Scientist: A phenylalanine offers its ring from one strand of our target, a phage protein from Streptococcus. The binder is a nanobody, numbered sequentially along its chain.

Target: MKNRIIDVFKVVNCLLVITVENPDFEDLRVNQFVKIGDKKYRVRSVPMIHSTPPQSVLNRDTFTIDYTDDEWLDKEAVFTTN

Starting nanobody: QVQLVESGGGLVQAGGSLRLSCAASGSISSYQIMGWYRQAPGKQRELVATINTPGRTYYADSVKGRFTISRDNAKNTVYLQMNSLKPEDTAVYYCRHLLVTEEDMPVYWGQGTQVTVSS

Here is the predicted structure of the unmutated complex.
Amino acid sequence: MKNRIIDVFKVVNCLLVITVENPDFEDLRVNQFVKIGDKKYRVRSVPMIHSTPPQSVLNRDTFTIDYTDDEWLDKEAVFTTN
Amino acid sequence: QVQLVESGGGLVQAGGSLRLSCAASGSISSYQIMGWYRQAPGKQRELVATINTPGRTYYADSVKGRFTISRDNAKNTVYLQMNSLKPEDTAVYYCRHLLVTEEDMPVYWGQGTQVTVSS
Repeated sequence: MKNRIIDVFKVVNCLLVITVENPDFEDLRVNQFVKIGDKKYRVRSVPMIHSTPPQSVLNRDTFTIDYTDDEWLDKEAVFTTN
Repeated sequence: QVQLVESGGGLVQAGGSLRLSCAASGSISSYQIMGWYRQAPGKQRELVATINTPGRTYYADSVKGRFTISRDNAKNTVYLQMNSLKPEDTAVYYCRHLLVTEEDMPVYWGQGTQVTVSS
């Protein structure tokens, strides 16, 4: 399963931090949409490299969305452009 | 400006143990995820283990039961205890520190420490 959600952390009254295994979103941008189950969420932030060895990739496996009470563990995250 | 200093790598026989350390310095006051990644020659960098601010952990399947990630909050240091080492664990191990703010997610990498497991 691509982008299987393995961790969800609430940042109080603000956002959710979502970590996946088998990520496929190296070119994910802020404000793209992610579908989890039957719901769609706007990507709020993505990792930005501030230090790295040469040839290092972002190793993006984490993104944020606005806070919600929905349950996501073990679900697939599917990124869209709409 | 976060700086990461890794230590504890080296040469060890199969079945042996090593403990890696990653000390973070600089101004850190937000939610964070610290972890270890590794890269063997000719392969892509892969996740090994992570620990977040509340202490929740994740492990790659290949290391579950053998590796333990832990943290000392007072020293802002993360550790990777590696037991029952195999030749397949040979790689450069990189510490990664990911901060989460309301606006962005800056990522910092260490320079890496070599772990070599001989058969």

Colleague: That ring is the target's Phe9, in a site built largely of strands. Every structure here, and every gain, loss or tie, is a computed estimate rather than a measurement.

Scientist: The starting nanobody is the current lead. What about Asp104Val, Val107Met and Tyr108His in CDR3? Asp104 lies against target Met48, and Tyr108 against His50. Val107 touches target Pro47 and Ile49 and pairs its backbone with Met48 and His50.

Colleague: Predicted binding is greatly reduced. No reliable pose emerges, and the effect can't be assigned to any one mutation.

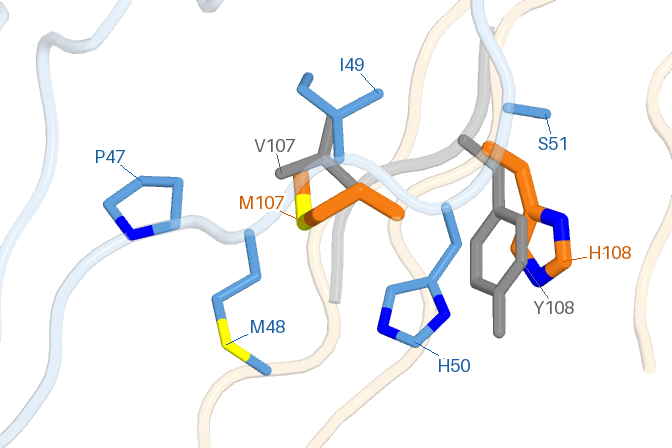
Val107Met and Tyr108His overlaid on the lead's pose by target Pro47 to Ser51, with old side chains gray, new ones orange and target residues blue. These views use one predicted model apiece and draw its polar contacts as dashes; the discussion ignores those that don't recur across predictions.

Scientist: And Tyr58Ala in CDR2? The tyrosine rests on target Ile6 and hydrogen-bonds to Glu21.

Colleague: It ranks far lower, with no dependable placement. A methyl group probably can't replace the ring's packing or the hydroxyl's bond.

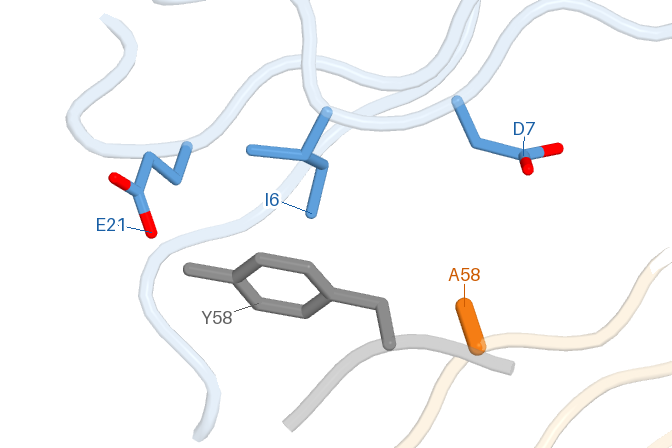
Tyr58Ala beside target Ile6, Asp7 and Glu21.

Scientist: How about Tyr108Gly, at the ring touching target His50?

Colleague: Predicted binding drops sharply, and the pose becomes uncertain. Glycine removes the ring and may also loosen the backbone beside the paired stretch.

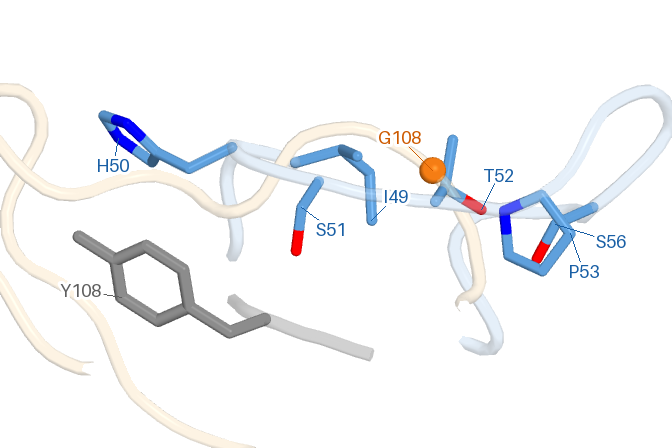
Tyr108Gly overlaid on the lead's pose near target Ile49, His50 and Ser51.

Scientist: Leu98 in CDR3 sits against target Thr62. What does Leu98Tyr do?

Colleague: That design ranks far lower and has no trustworthy pose. A rigid aromatic ring may fit this space poorly.

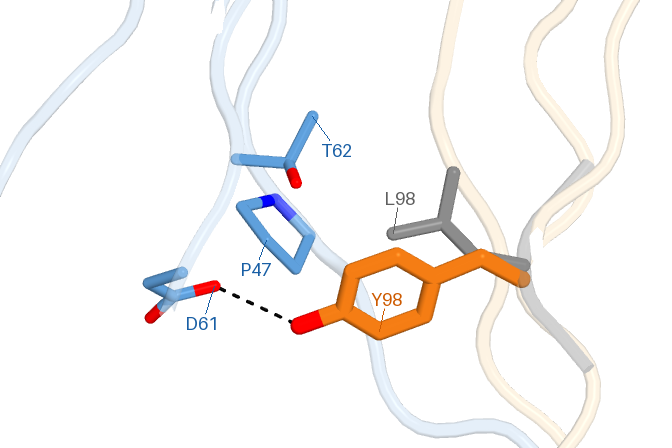
Leu98Tyr near target Pro47, Asp61 and Thr62.

Scientist: Then Met105His? This CDR3 methionine spans target Ser45 to Pro47 and Thr62 to Thr64, and its backbone bonds to Met48.

Colleague: Predicted binding is much reduced, leaving no clear pose. A polar ring presumably can't settle in as a flexible, nonpolar chain does.

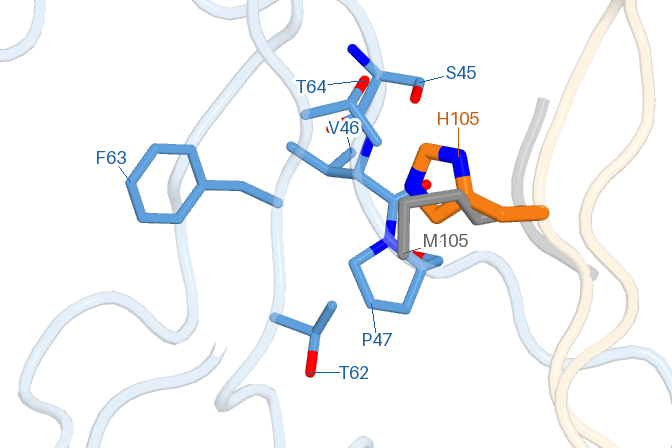
Met105His overlaid on the lead's pose near target Ser45 to Pro47 and Thr62 to Thr64.

Scientist: Consider Glu102Phe, Val107Ser and Tyr108Arg in CDR3. Glu102 touches target Cys14, Val107 lies along Pro47 to His50, and Tyr108 meets His50.

Colleague: Together they rank far lower, without a credible pose. Lost nonpolar packing at 107 and 108 could contribute, but the effects can't be separated.

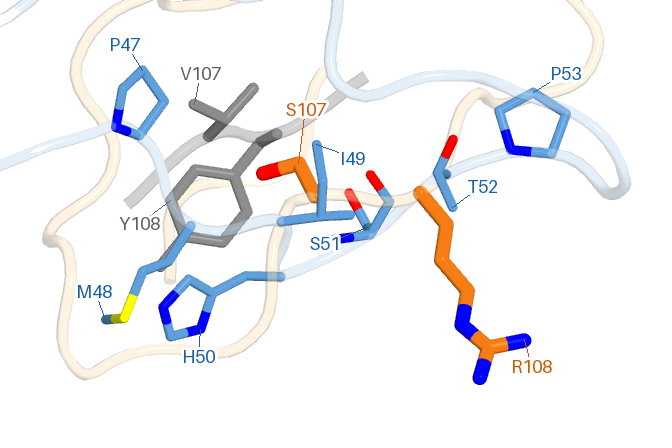
Val107Ser and Tyr108Arg overlaid on the lead's pose along target Pro47 to Pro53.

Scientist: What of Val107Pro alone, where the backbone bonds to target Met48 and His50?

Colleague: There is a large reduction in predicted binding, and the placement is unresolved. Proline has no amide hydrogen to donate, so it likely breaks that strand-like pairing.

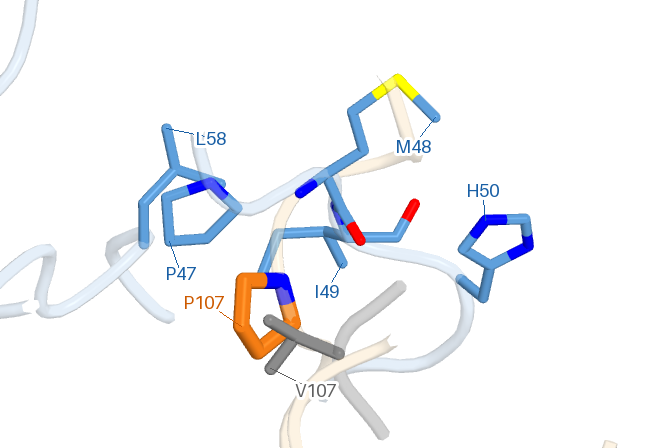
Val107Pro overlaid on the lead's pose near target Pro47 to His50.

Scientist: And Asp104Ser, at the contact with target Met48?

Colleague: Predicted binding is essentially unchanged, so the lead stays. Serine only grazes Met48. In the framework, Gln44 and Arg45 gain contacts with target Gln55 and Pro54, while Trp109 loses target Asn59. The aspartate's charge seems dispensable.

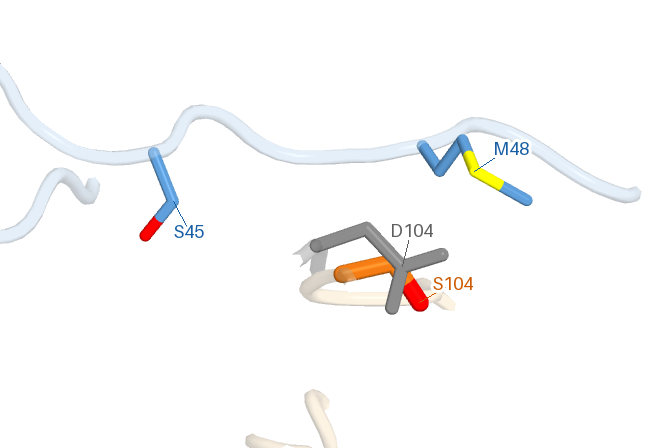
Asp104Ser beside target Ser45 and Met48.

Scientist: In CDR1, Tyr31 lies on target Phe9 and Val11. How does Tyr31Arg fare?

Colleague: It ranks far lower, with no convincing pose. Those neighbors are hydrophobic and probably suit a ring better than a charge.

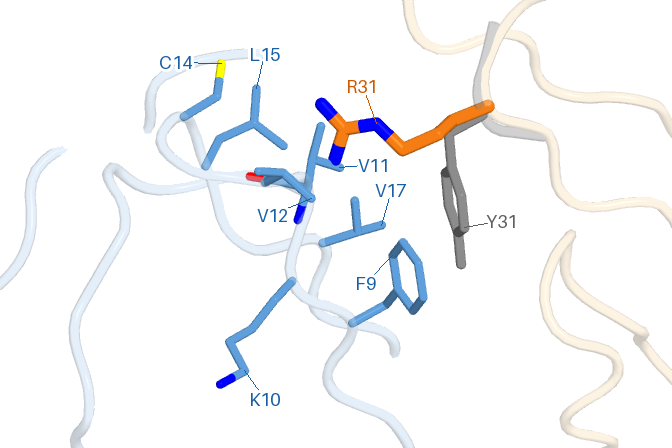
Tyr31Arg overlaid on the lead's pose near target Phe9, Val11 and Val17.

Scientist: What about Met105Asn, at the methionine covering target Pro47 and Thr62 to Thr64?

Colleague: Predicted binding is greatly reduced, and no pose is secure. Together with the histidine result, this suggests the spot wants a nonpolar side chain.

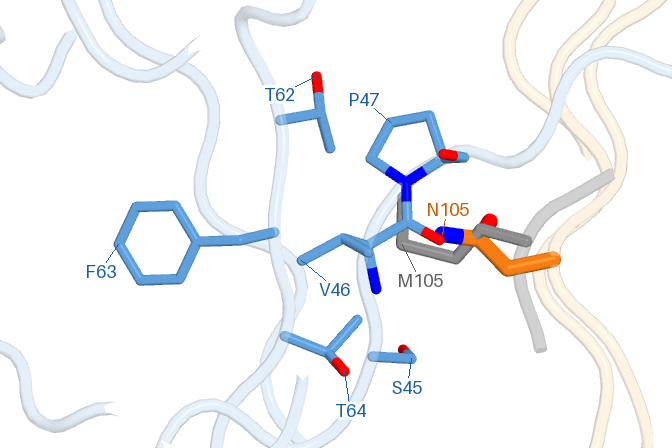
Met105Asn overlaid on the lead's pose near target Ser45 to Pro47 and Thr62 to Thr64.

Scientist: Ile33 in CDR1 only brushes target Val17, Thr19 and Thr62. What happens with Ile33Leu?

Colleague: Predicted binding is improved, making this the current lead. The pose shifts, and leucine nestles against target Asp7 and Thr19. Binder Tyr31 and Arg45 gain hydrogen bonds to target Asp7 and Gln55, though Met105 loses its backbone bond to Met48 and its contact with Thr62. Branching farther from the backbone may let leucine reach the target more snugly.

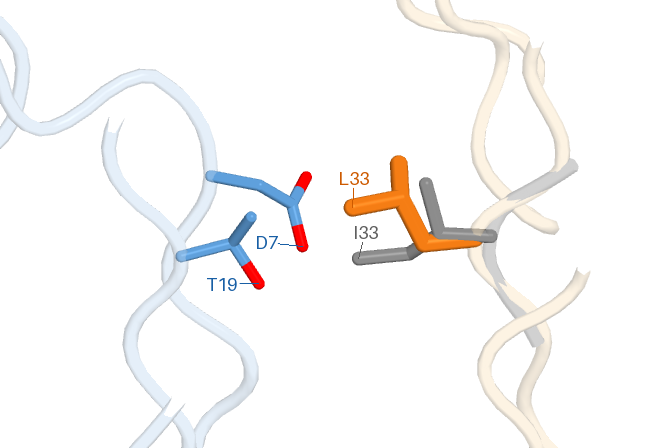
Ile33Leu by target Asp7 and Thr19, with the old binder overlaid on the new pose.

Scientist: On that lead, take Ser30Ile, Met105Leu and Pro106Met. Ser30 in CDR1 has no lasting contact. In CDR3, Met105 now touches target Val17, Pro47 and Thr64, and Pro106 skims Met48 and His50.

Colleague: The design ranks higher, and all three are carried forward. Ile30 reaches target Phe9. Leu105 keeps Val17 and Pro47 and restores the backbone bond to Met48, while Met106 makes only glancing contacts. Extra nonpolar cover and the restored pairing may both help, but no single mutation can take the credit.

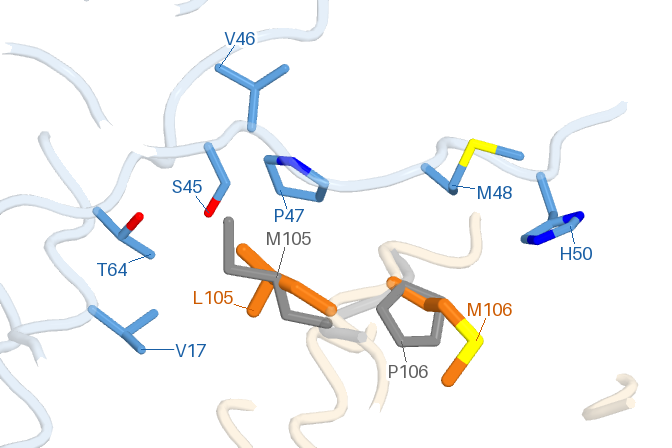
Met105Leu and Pro106Met near target Val17, Pro47, Met48 and His50.

Scientist: Arg56 in CDR2 forms a salt bridge with target Asp7, bonds to the Ile6 backbone and touches Leu73. What does Arg56Tyr give?

Colleague: About the same rank, so arginine stays. Tyrosine makes no persistent contact, and the contacts don't explain why that costs so little.

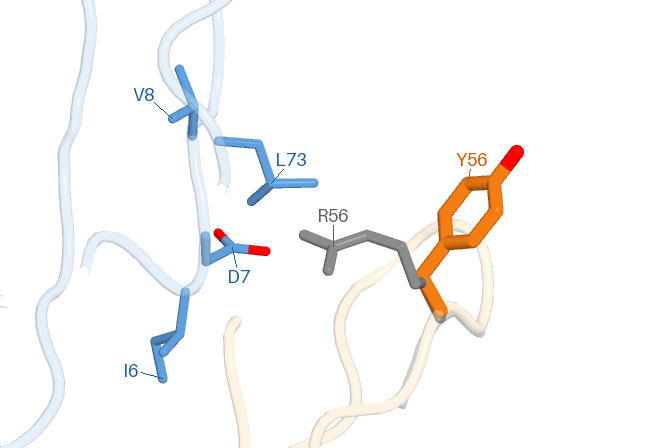
Arg56Tyr near target Ile6, Asp7 and Leu73.

Scientist: And Leu98Phe, at the leucine against target Thr62?

Colleague: Predicted binding is reduced. The ring touches target Val17, Pro47 and Thr62, and binder Val107 gains target Ile49, but Leu105 loses Val17. As with tyrosine, the bulk may crowd its neighbors, so a wider reach need not mean a better fit.

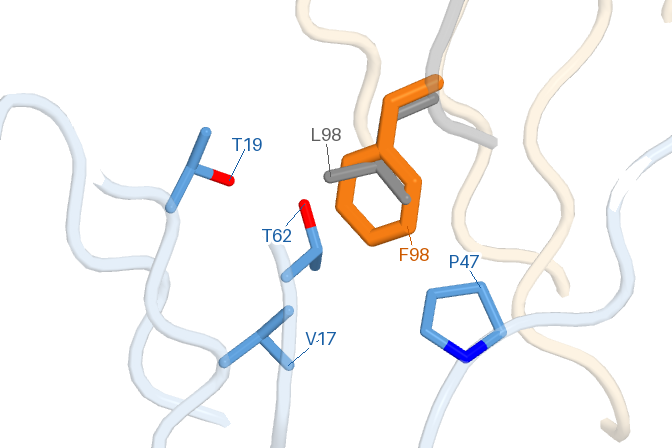
Leu98Phe among target Val17, Thr19, Pro47 and Thr62.

Scientist: How about Leu33Val, where leucine meets target Asp7 and Thr19?

Colleague: It ranks far lower. Valine merely grazes target Phe9. Binder Asn52 and Thr53 gain Phe9, but Ile30 loses it, and the hydrogen bonds from Tyr31 to target Asp7 and from Arg56 to target Ile6 go. Valine is shorter and, like isoleucine, branches near the backbone, so it probably lacks leucine's reach.

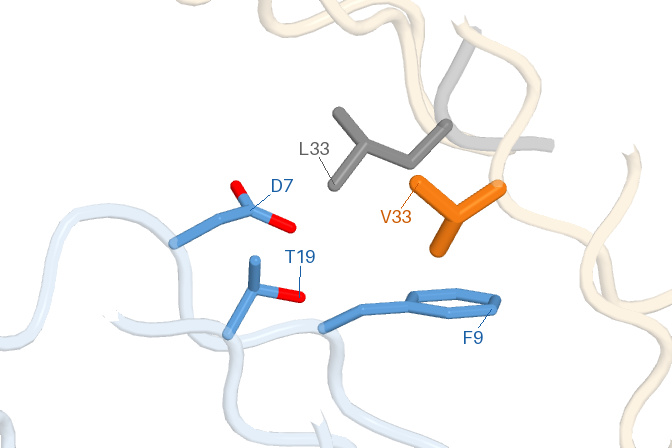
Leu33Val near target Asp7, Phe9 and Thr19.

Scientist: Arg96 in CDR3 has a salt bridge to target Asp61 and a hydrogen bond to Thr62. What about Arg96Tyr?

Colleague: Predicted binding falls steeply, with no reliable pose. Tyrosine can't supply the positive charge, so this salt bridge may matter more than that of Arg56.

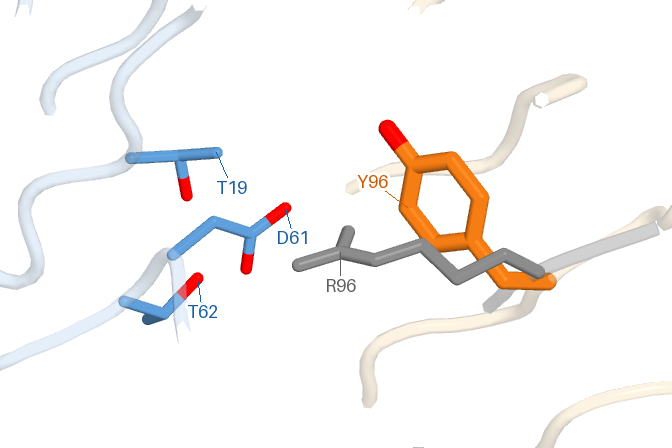
Arg96Tyr overlaid on the lead's pose near target Thr19, Asp61 and Thr62.

Scientist: Consider Asn52Tyr and Tyr58Leu in CDR2, with Met106Thr. Asn52 bonds to target Asp7, Tyr58 touches Ile6 and bonds to Glu21, and Met106 brushes Pro47, Met48 and His50.

Colleague: This design ranks far lower, and the pose moves. Tyr52 keeps the bond to target Asp7 and touches Phe9, Leu58 trades Ile6 and Glu21 for Asp7, and Thr106 stays marginal. Binder Ile30 loses Phe9, while Tyr31 and Leu33 lose Asp7. Removing Tyr58 is a plausible cause, given the alanine result, but it isn't isolated here.

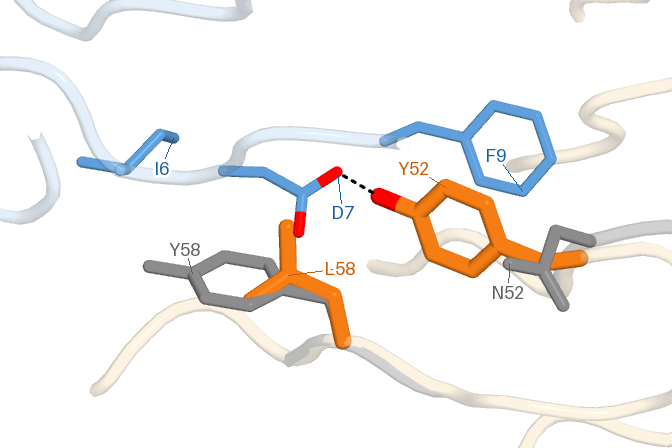
Tyr58Leu and Asn52Tyr near target Ile6, Asp7 and Phe9, with the old binder overlaid on the new pose.

Scientist: And Val107Leu? In the current lead, valine touches target Pro47 and pairs its backbone with Met48 and His50.

Colleague: Predicted binding is improved, and this becomes the current lead. Leucine keeps the pairing and adds target Ile49, probably through its extra length. In the framework, Gln44 gains a bond to target Glu26 and a contact with Arg60, and Leu47 meets target Ile6.

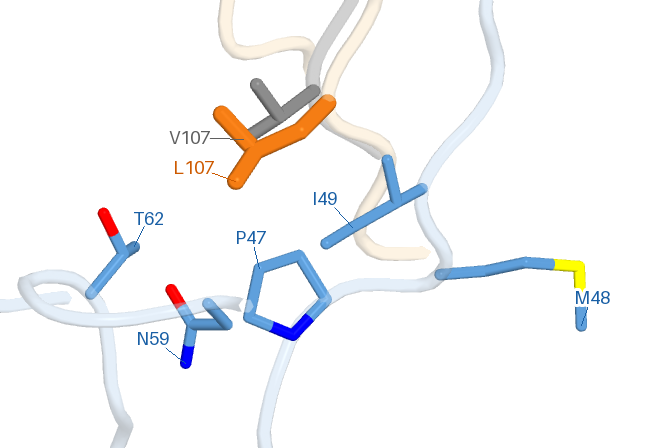
Val107Leu near target Pro47, Met48 and Ile49.

Scientist: Which design is best overall?

Colleague: That one, carrying Ser30Ile, Ile33Leu, Met105Leu, Pro106Met and Val107Leu. It ranks far above the start, with a confidently predicted interface.

Final nanobody: QVQLVESGGGLVQAGGSLRLSCAASGSISIYQLMGWYRQAPGKQRELVATINTPGRTYYADSVKGRFTISRDNAKNTVYLQMNSLKPEDTAVYYCRHLLVTEEDLMLYWGQGTQVTVSS

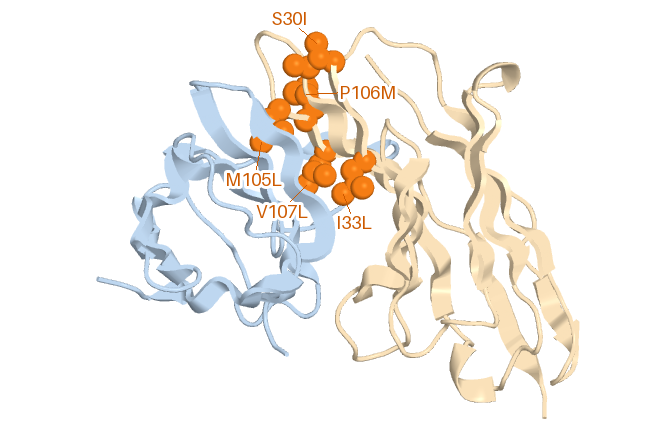
The final complex, with the target pale blue, the binder pale orange and side chains that differ from the start as orange spheres.

Scientist: So what does this target want from a binder?

Colleague: The predictions favor a CDR3 backbone paired with target Met48 and His50, supported by aliphatic side chains: leucine at 105 against Val17 and Pro47, at 107 against Pro47 and Ile49, and at 98 against Thr62. Binder Tyr108 covers target His50. In CDR1 they favor Tyr31 on target Phe9, with Ile30 alongside, and Leu33 against Asp7 and Thr19. The polar anchors appear to be binder Tyr58 to target Glu21 and binder Arg96 to target Asp61.

Positions 56 and 104 each tolerate the one substitution tried. The predictions disfavor proline at 107, polar residues at 105, aromatic rings at 98, valine at 33, arginine at 31, and giving up the rings at 58 and 108 or the charge at 96.